# Fitting a minibinder to a mixed surface of MglA

The site considered here on MglA, the galactose/methyl galactoside import ATP-binding protein, poses a problem of mixed chemistry. Nonpolar side chains, many of them on loops, lie among several arginines, an aspartate and exposed backbone groups. A partner has to cover the nonpolar patches while compensating polar groups for the water they lose.

Target sequence: MSAPATVTAPALRLRGITKSFGHVVALRDVDLDAYPGEILAIVGDNGAGKSSLVRTMSGIHRPDSGEVWVRDQEHSLHSPADARAAGIATVFQDLALVEVLDVATNMFLGQIPRRGLFADRRRMETESREFLDELNVTVSSVRTQIGMLSGGQRQIIAIARAVRTGGHIVILDEPTAALGVRETAQAAHIIATLRDRGNTVILISHDMGLVFELADRIHVMRLGAVAGVRRREDTTRDEIIALITGSLNDDTAGASA

Starting binder, 92 residues: QEIDFENISDDEIKELLIDVLKKYGIDVSVLKNPKLLRKAIKALRKLILQGFIDPDDFESLAEVIMEIIRAFNGGGYDNEDYEEEFEEEEEQ

Here is the predicted structure of the unmutated complex.
């Protein structure tokens, strides 16, 4: 009997994260824990601080105060490259795929293998196919240009690349917002596969159906602060919506300091 | 060095492109093609913003730039269907 309640160390830990832009307080003393083999959903209305929180974890924004810990080591994330080196891979809605390049080359950008003076294209193609097969991702050919793929296929490739390039913490910012029903189901399958492989997955979504399908825990943001944290199995959509709108307040989130 | 990663200007990316091309002996006149320049700037901005390449890692930048140039040249008149069939970027 595996006892998942014995998870003892978060892969990502935020403590007291505060961020302002002029007179606008975007994040107010935010704590967050994300665990290996878990999908943590971050939910909240527009203006709740989700975007600022993602940017802080991604090294795009430096917090005014607070701490970021990755696998029990404190990090000062000064850049997206720093976050990536710490093992945090973020997939934004504006995907970082180069449309004129094929799937295989996109999977290896930043790590292109060489054979003498030239890129080792055979290796990129072989390893890309093998890795995508491990994720049960179907593409007709890894030699297809990204520009010829549908939006859903591009999304799936971007997620796969984030994992292949060392992202043990994978942040997905509204990964299904622009997808139809079939493509959303494919993305949900890959997201679940990442969790099952032991990745730490952080899912930002306003789609409650997707959140309740995939999440293990739900982290609710409101007005730049944590409104509450719930295990999905211990809550309902109505309770989460109440936390989002402020008709329910969770004193334990404010008392965890 | 403090970089505003969300607001890197086109001119800053262009300067980076020029610096990398010069360091690796690649003819900077390829940047006179406005389509190639626009694609390279767009690609590098996204890759830098999302952490796939560090703007100080000129070797990785050069590899990406060379792949874009190669794909663009290989996609000349032989790939005109691509421009007609894949206009999704222009929908926005």
């Amino acid at each position: 009997m595996s006892a998942p309640a014995t998870v003892t160390a978060p892969a990502l830990r935020l403590r007291g994260i505060t961020k302002s832009f002029g007179h606008v307080v975007a994040l107010r003393d935010v704590d967050l824990d994300a665990y290996p083999g878990e999908i943590l959903a971050i939910v909240g209305d527009n203006g709740a601080g989700k975007s600022s929180l993602v940017r802080t974890m991604s090294g795009i924004h430096r917090p005014d105060s607070g701490e970021v810990w990755v696998r029990d080591q404190e990090h000062s994330l000064h850049s997206p490259a720093d976050a990536r080196a710490a093992g945090i891979a973020t997939v934004f809605q504006d995907l970082a795929l180069v449309e004129v390049l094929d799937v295989a080359t996109n999977m290896f950008l930043g790590q292109i293998p060489r054979r003498g003076l030239f890129a080792d294209r055979r290796r990129m193609e072989t390893e890309s196919r093998e890795f995508l097969d491990e994720l049960n991702v179907t593409v007709s050919s890894v030699r297809t240009q990204i520009g010829m793929l549908s939006g859903g296929q591009r999304q799936i490739i971007a997620i796969a690349r984030a994992v292949r390039t060392g992202g043990h913490i994978v942040i997905l910012d509204e990964p299904t917002a622009a997808l139809g029903v079939r493509e959303t189901a494919q993305a949900a399958h890959i997201i679940a596969t990442l969790r099952d492989r032991g990745n730490t997955v952080i899912l930002i979504s306003h789609d409650m159906g997707l959140v309740f399908e995939l999440a293990d825990r739900i982290h609710v943001m409101r007005l730049g602060a944590v409104a509450g944290v719930r295990r999905r199995e211990d809550t309902t959509r109505d309770e989460i919506i109440a936390l989002i709108t402020g008709s329910l307040n969770d004193d334990t989130a404010g008392a965890s300091a | 060095q403090e970089i505003d990663f969300e607001n890197i200007s086109d001119d800053e990316i262009k300067e980076l492109l020029i610096d990398v091309l010069k360091k690796y002996g690649i003819d900077v006149s390829v940047l006179k093609n406005p389509k190639l320049l626009r694609k390279a700037i767009k690609a590098l901005r996204k890759l830098i913003l999302q952490g796939f390449i560090d703007p100080d890692d000129f070797e990785s930048l050069a590899e990406v730039i060379m792949e874009i140039i190669r794909a663009f040249n290989g996609g000349g008149y032989d790939n005109e269907d691509y421009e007609e069939e894949f206009e999704e970027e222009e929908e926005q």

All structures and binding effects described here are predicted by computation, and none is measured. The binder meets the target mainly through helices 3 and 4, the loop between them and a loop near its N-terminus. Each trial mutates the best design so far, called the parent, and is compared with it.

## 1. K46R and F86L

Binder K46, on helix 3, forms a salt bridge with target D94, hydrogen-bonds to the L95 backbone and rests against A96. F86, in the binder's tail, makes no lasting contact.

Computed binding is essentially unchanged, and the parent stays. R46 keeps the lysine's partners and also reaches target E99 and the L97 backbone. The cost of dehydrating these groups may offset the added bonds.

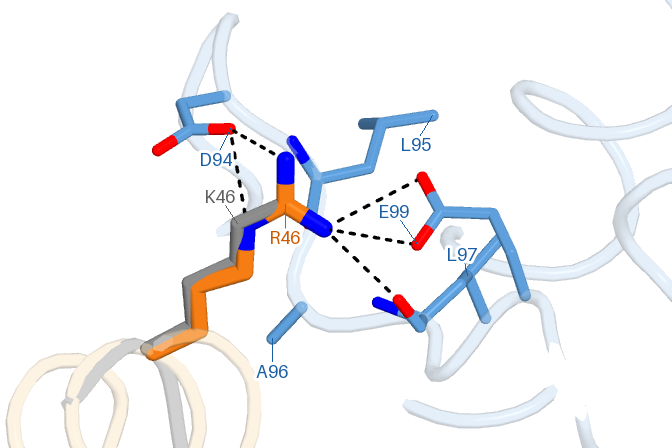
K46R beside target D94, L95, L97 and E99, with the old side chain gray, the new one orange and target residues blue. Each close-up shows one of several predicted models, with close polar atoms joined by dashes; the discussion ignores those that don't recur across predictions.

## 2. K39I and G51Y

Binder K39, on helix 3, lies against target V100, while G51, in the following loop, only grazes P80, A81 and R84.

The pair scores level with the parent and is set aside. I39 still covers V100. Y51 hydrogen-bonds to target R55, meets I60, P80 and F92, and bonds to R84 through its backbone. However, the binder shifts and its F5 leaves target S79 and P80, suggesting that one set of contacts is traded for another.

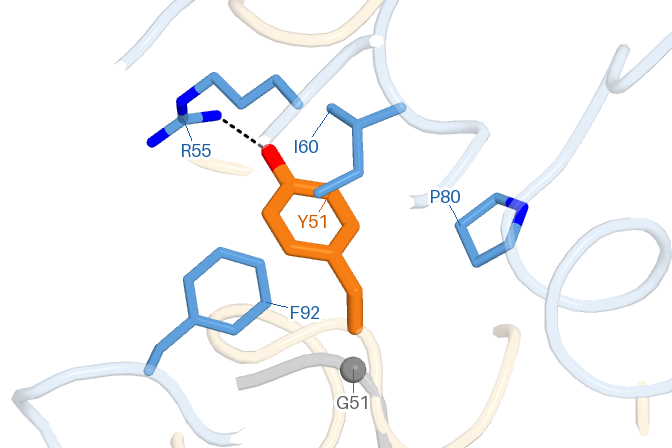
G51Y near target R55, I60, P80 and F92, with the old binder overlaid on the new pose.

## 3. R70Q

Binder R70, on helix 4, leans on target R121, bringing positive charges together.

The mutation is predicted to be neutral and is not kept. Q70 hardly reaches R121, so relief from repulsion may be balanced by lost packing.

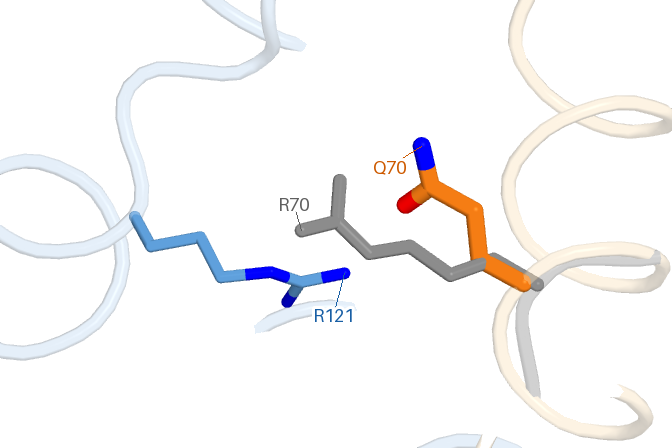
R70Q beside target R121.

## 4. E6L and R70Q

Binder E6, in the N-terminal loop, pairs with target R55, lies against I60 and hydrogen-bonds to H61. Binder R70 adjoins target R121.

Computed binding goes down sharply, and the parent stands. L6 only brushes I60 and H61, Q70 scarcely meets R121, and binder L49 loses I60. Since R70Q alone is neutral, E6L is the likely cause: leucine can replace neither the charge nor the hydrogen bonding of glutamate.

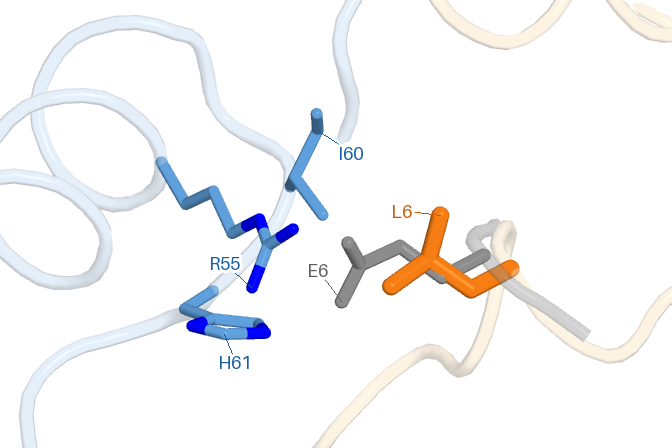
E6L with target R55, I60 and H61.

## 5. E88P

E88 sits in the binder's acidic tail and has no regular partner on the target.

The variant scores about the same as the parent and is dropped. P88 also stays clear of the target, which probably explains the tolerance. Elsewhere, binder R70 loses its packing against target R121.

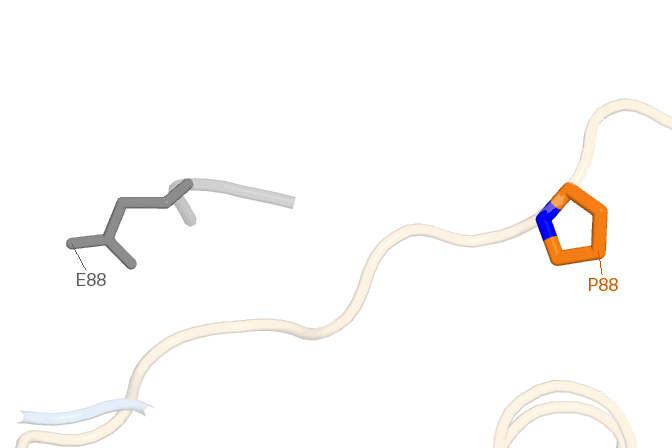
E88P, with the old binder overlaid on the new pose and no target residue near enough to draw.

## 6. E88R

The same unengaged tail glutamate now takes the opposite charge.

Computed binding holds steady, so E88 remains. R88 finds no lasting partner, and a new contact between binder Y77 and target V100 brings no evident benefit.

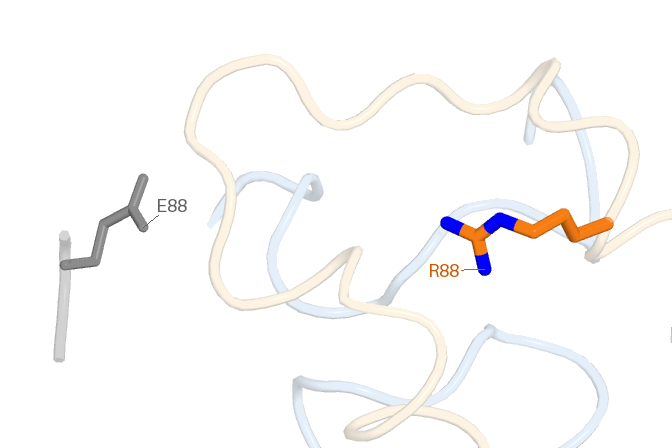
E88R, with the old binder superposed on the new pose and no target residue in drawing range.

## 7. K46E

This mutation reverses the charge of the binder lysine that meets target D94, A96 and the L95 backbone.

Predicted stability is little changed, and the parent is retained. E46 lies against A96 and the like-charged D94. Binder E6 also loses its salt bridge to target R55, and binder L49 leaves I60. The contacts do not explain why these losses carry no penalty.

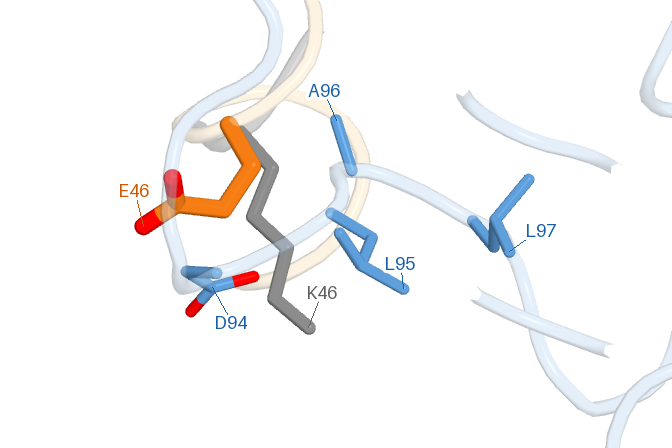
K46E among target D94, L95, A96 and L97.

## 8. E63D

Binder E63, on helix 4, lies along target I112 and R114 and forms a salt bridge with the latter.

The mutation is predicted to stabilize the complex, and this design becomes the parent. D63 keeps the salt bridge and the I112 contact but no longer packs along R114. Aspartate is one methylene shorter, so it may hold the same charge pair with less flexibility to surrender.

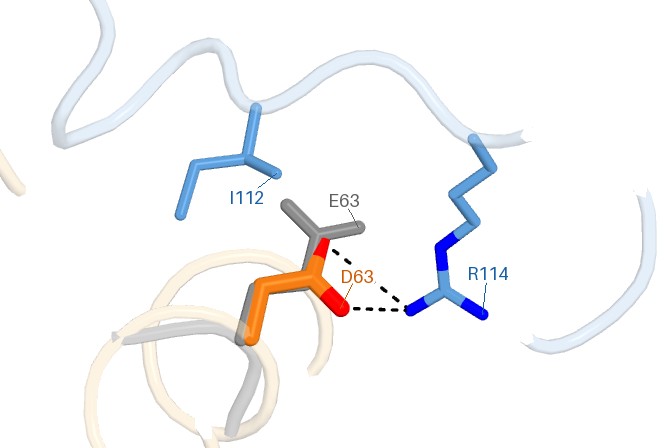
E63D with target I112 and R114.

## 9. K42R

Binder K42 belongs to helix 3 but has no persistent contact with the target.

The variant scores on a par with the parent and is not adopted. R42 is equally unengaged, as might be expected of a conservative exchange outside the contact surface.

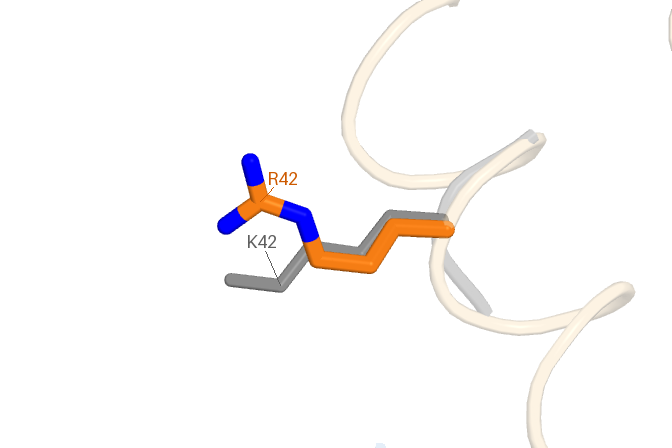
K42R, with no target residue close enough to show.

## 10. G51L and E59D

Binder G51 lightly touches target P80, A81 and R84. Binder E59, on helix 4, lies against target R114 in a salt bridge.

Together the mutations are predicted to impair binding severely, and both are discarded. L51 settles against target A96, L109 and R161, while D59 all but loses R114. The binder shifts, its F52 moves onto target I60 and P80, and its E6 loses the bond to H61. The rearranged loop, the shorter acid or both could be responsible.

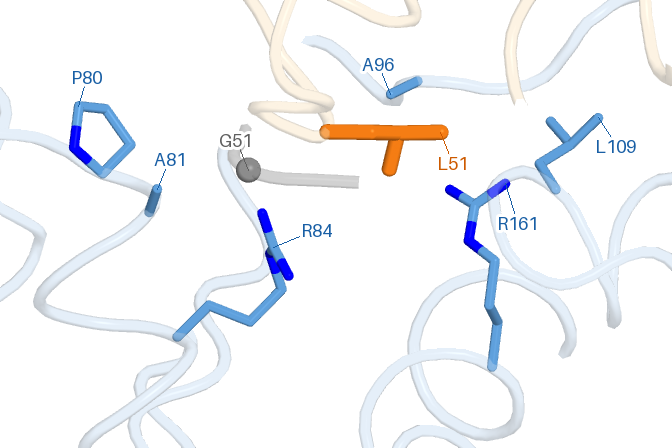
G51L with target P80, A81, R84, A96, L109 and R161.

## 11. F5M

Binder F5, in the N-terminal loop, rests on target S79 and P80.

The variant scores below the parent, so F5 stays. M5 retains only P80, and packing is lost between binder E6 and target R55 and between binder L49 and target I60. A rigid aromatic ring may brace this corner better than flexible methionine.

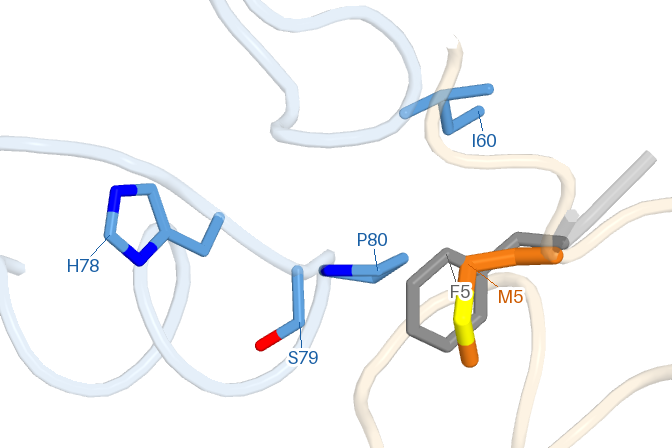
F5M near target I60, H78, S79 and P80.

## 12. E6Y

Tyrosine replaces the binder glutamate that engages target R55, I60 and H61.

Computed binding goes down, and the mutation is rejected. Y6 covers R55 and I60 and hydrogen-bonds to R55, but the salt bridge and the H61 bond are gone. Taken with the leucine result, this suggests that a neutral polar group replaces only part of what the carboxylate provides.

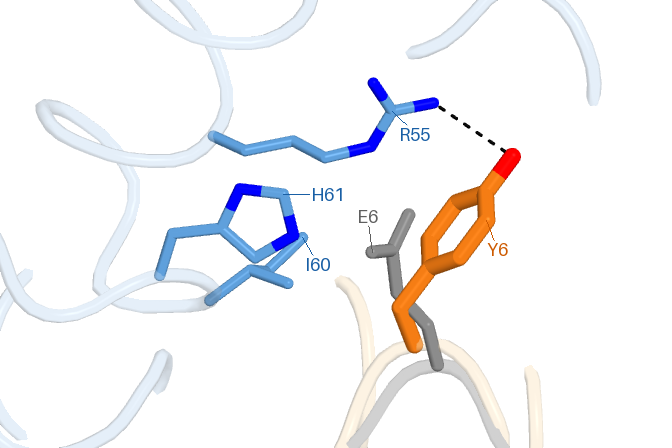
E6Y beside target R55, I60 and H61.

## 13. E15K and L47N

Binder E15, on helix 1, has no stable target contact. L47, on helix 3, touches target L109.

The pair is predicted to improve binding, and both mutations pass into the new parent. N47 still meets L109 and now hydrogen-bonds to target R161 and the A96 backbone. Packing adjusts nearby: binder F52 trades target A96 for A162, I53 gains L109, and I68 takes over L101 from E67. An amide that satisfies polar groups beside a nonpolar patch is a plausible reason. However, E15K also alters the binder's charge, and neither mutation is tried alone.

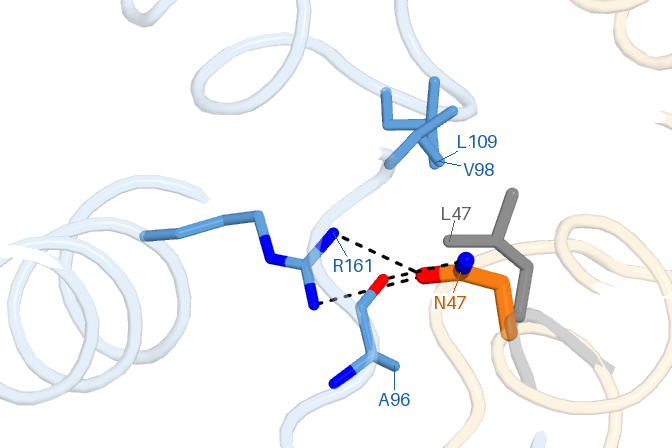
L47N with target A96, V98, L109 and R161.

## 14. K46R

In the present parent, binder K46 pairs with target D94 and touches A96, but lacks its earlier bond to L95.

Computed binding shows no clear change, and lysine is kept. R46 preserves these contacts and adds a salt bridge to target E99. As before, competition with water may leave little net gain.

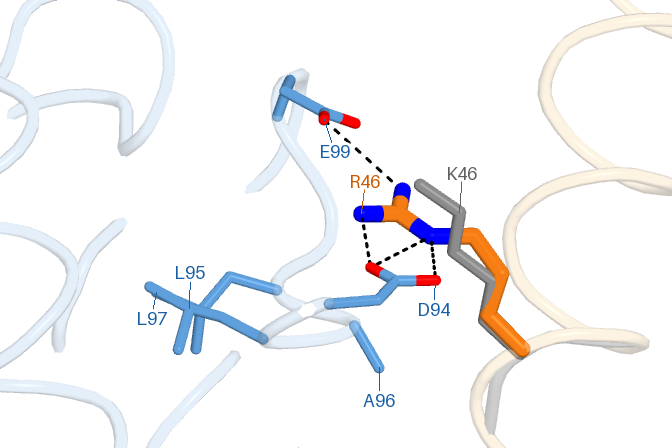
K46R near target D94, A96 and E99.

## 15. G51E

An acidic side chain is added at binder G51, which skims target P80, A81 and R84.

The mutation is predicted to destabilize the complex greatly and is not retained. E51 presses against P80 and A81 and bonds to R84 through its backbone, without forming a salt bridge. Binder E6 loses target R55, and binder D54 loses A81. Bulk alone is an unlikely explanation, since tyrosine is accommodated in trial 2. An unpaired charge in a confined space may be the difficulty.

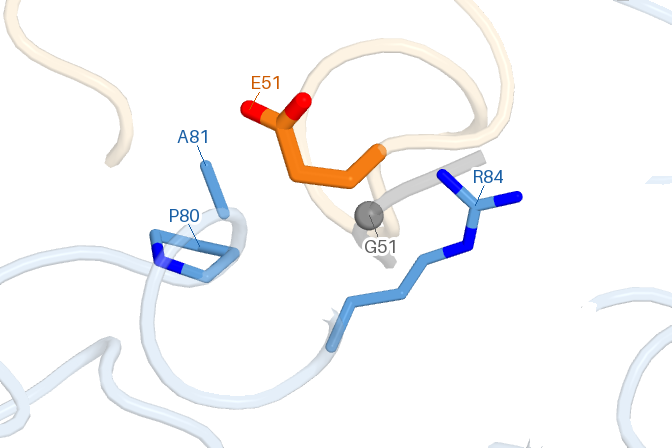
G51E with target P80, A81 and R84.

## 16. L49A and F52Y

Binder L49, on helix 3, contacts target I60. F52, in the adjoining loop, sits against target R84, R161 and A162.

The double mutant scores close to the parent, which remains in place. A49 only skirts I60 and P80, while Y52 keeps R161 and A162 and exchanges R84 for T165. Binder E6 loses its bond to target H61. The preserved aromatic ring may account for the tolerance, although opposing effects cannot be excluded.

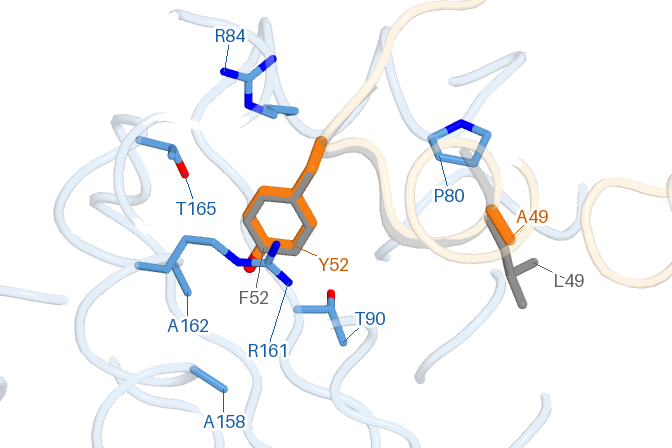
F52Y and L49A with target P80, R84, R161, A162 and T165.

## What the target asks of a binder

The best design is that of trial 13, which carries E15K, L47N and E63D and is predicted to bind better than the starting design.

Final sequence: QEIDFENISDDEIKKLLIDVLKKYGIDVSVLKNPKLLRKAIKALRKNILQGFIDPDDFESLADVIMEIIRAFNGGGYDNEDYEEEFEEEEEQ

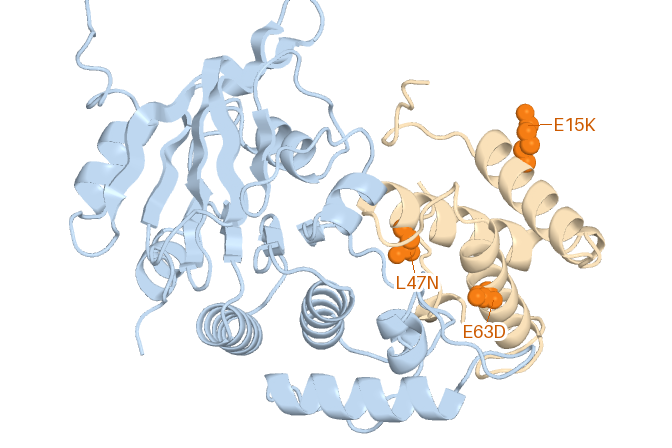
The whole final complex, with the target pale blue, the binder pale orange and the side chains changed by E15K, L47N and E63D as orange spheres.

In the binder's N-terminal loop, the predictions favor phenylalanine at position 5 against target S79 and P80, and glutamate at position 6 facing R55, I60 and H61. Every replacement tried at these positions lowers computed binding. The glutamate's contacts seem to matter collectively, because its salt bridge and its H61 bond each lapse in a variant that scores level with its parent.

At the center, the favored design places the amides of binder N47 and Q50 against the target backbone at A96 and D94, although the support for N47 is shared with E15K. An aromatic ring at binder position 52 covers target R161 and A162. Glycine is the safest choice at position 51: glutamate is strongly disfavored, as is leucine combined with E59D, and tyrosine with K39I brings a shifted pose without gain.

Along helix 4, the favored design sets binder E59, D63 and E67 opposite target R114 and R121, while nonpolar V64, I68 and A71 cover target L109, L101 and V100. Aspartate is preferred at position 63, but that preference should not be assumed at position 59.

Changes in the binder's tail and at positions 42, 46 and 70 offer no predicted advantage, even when they add a salt bridge. The predictions favor polar groups of suitable length and placement, and argue against gaining local contacts at the expense of the N-terminal loop's hold on the target.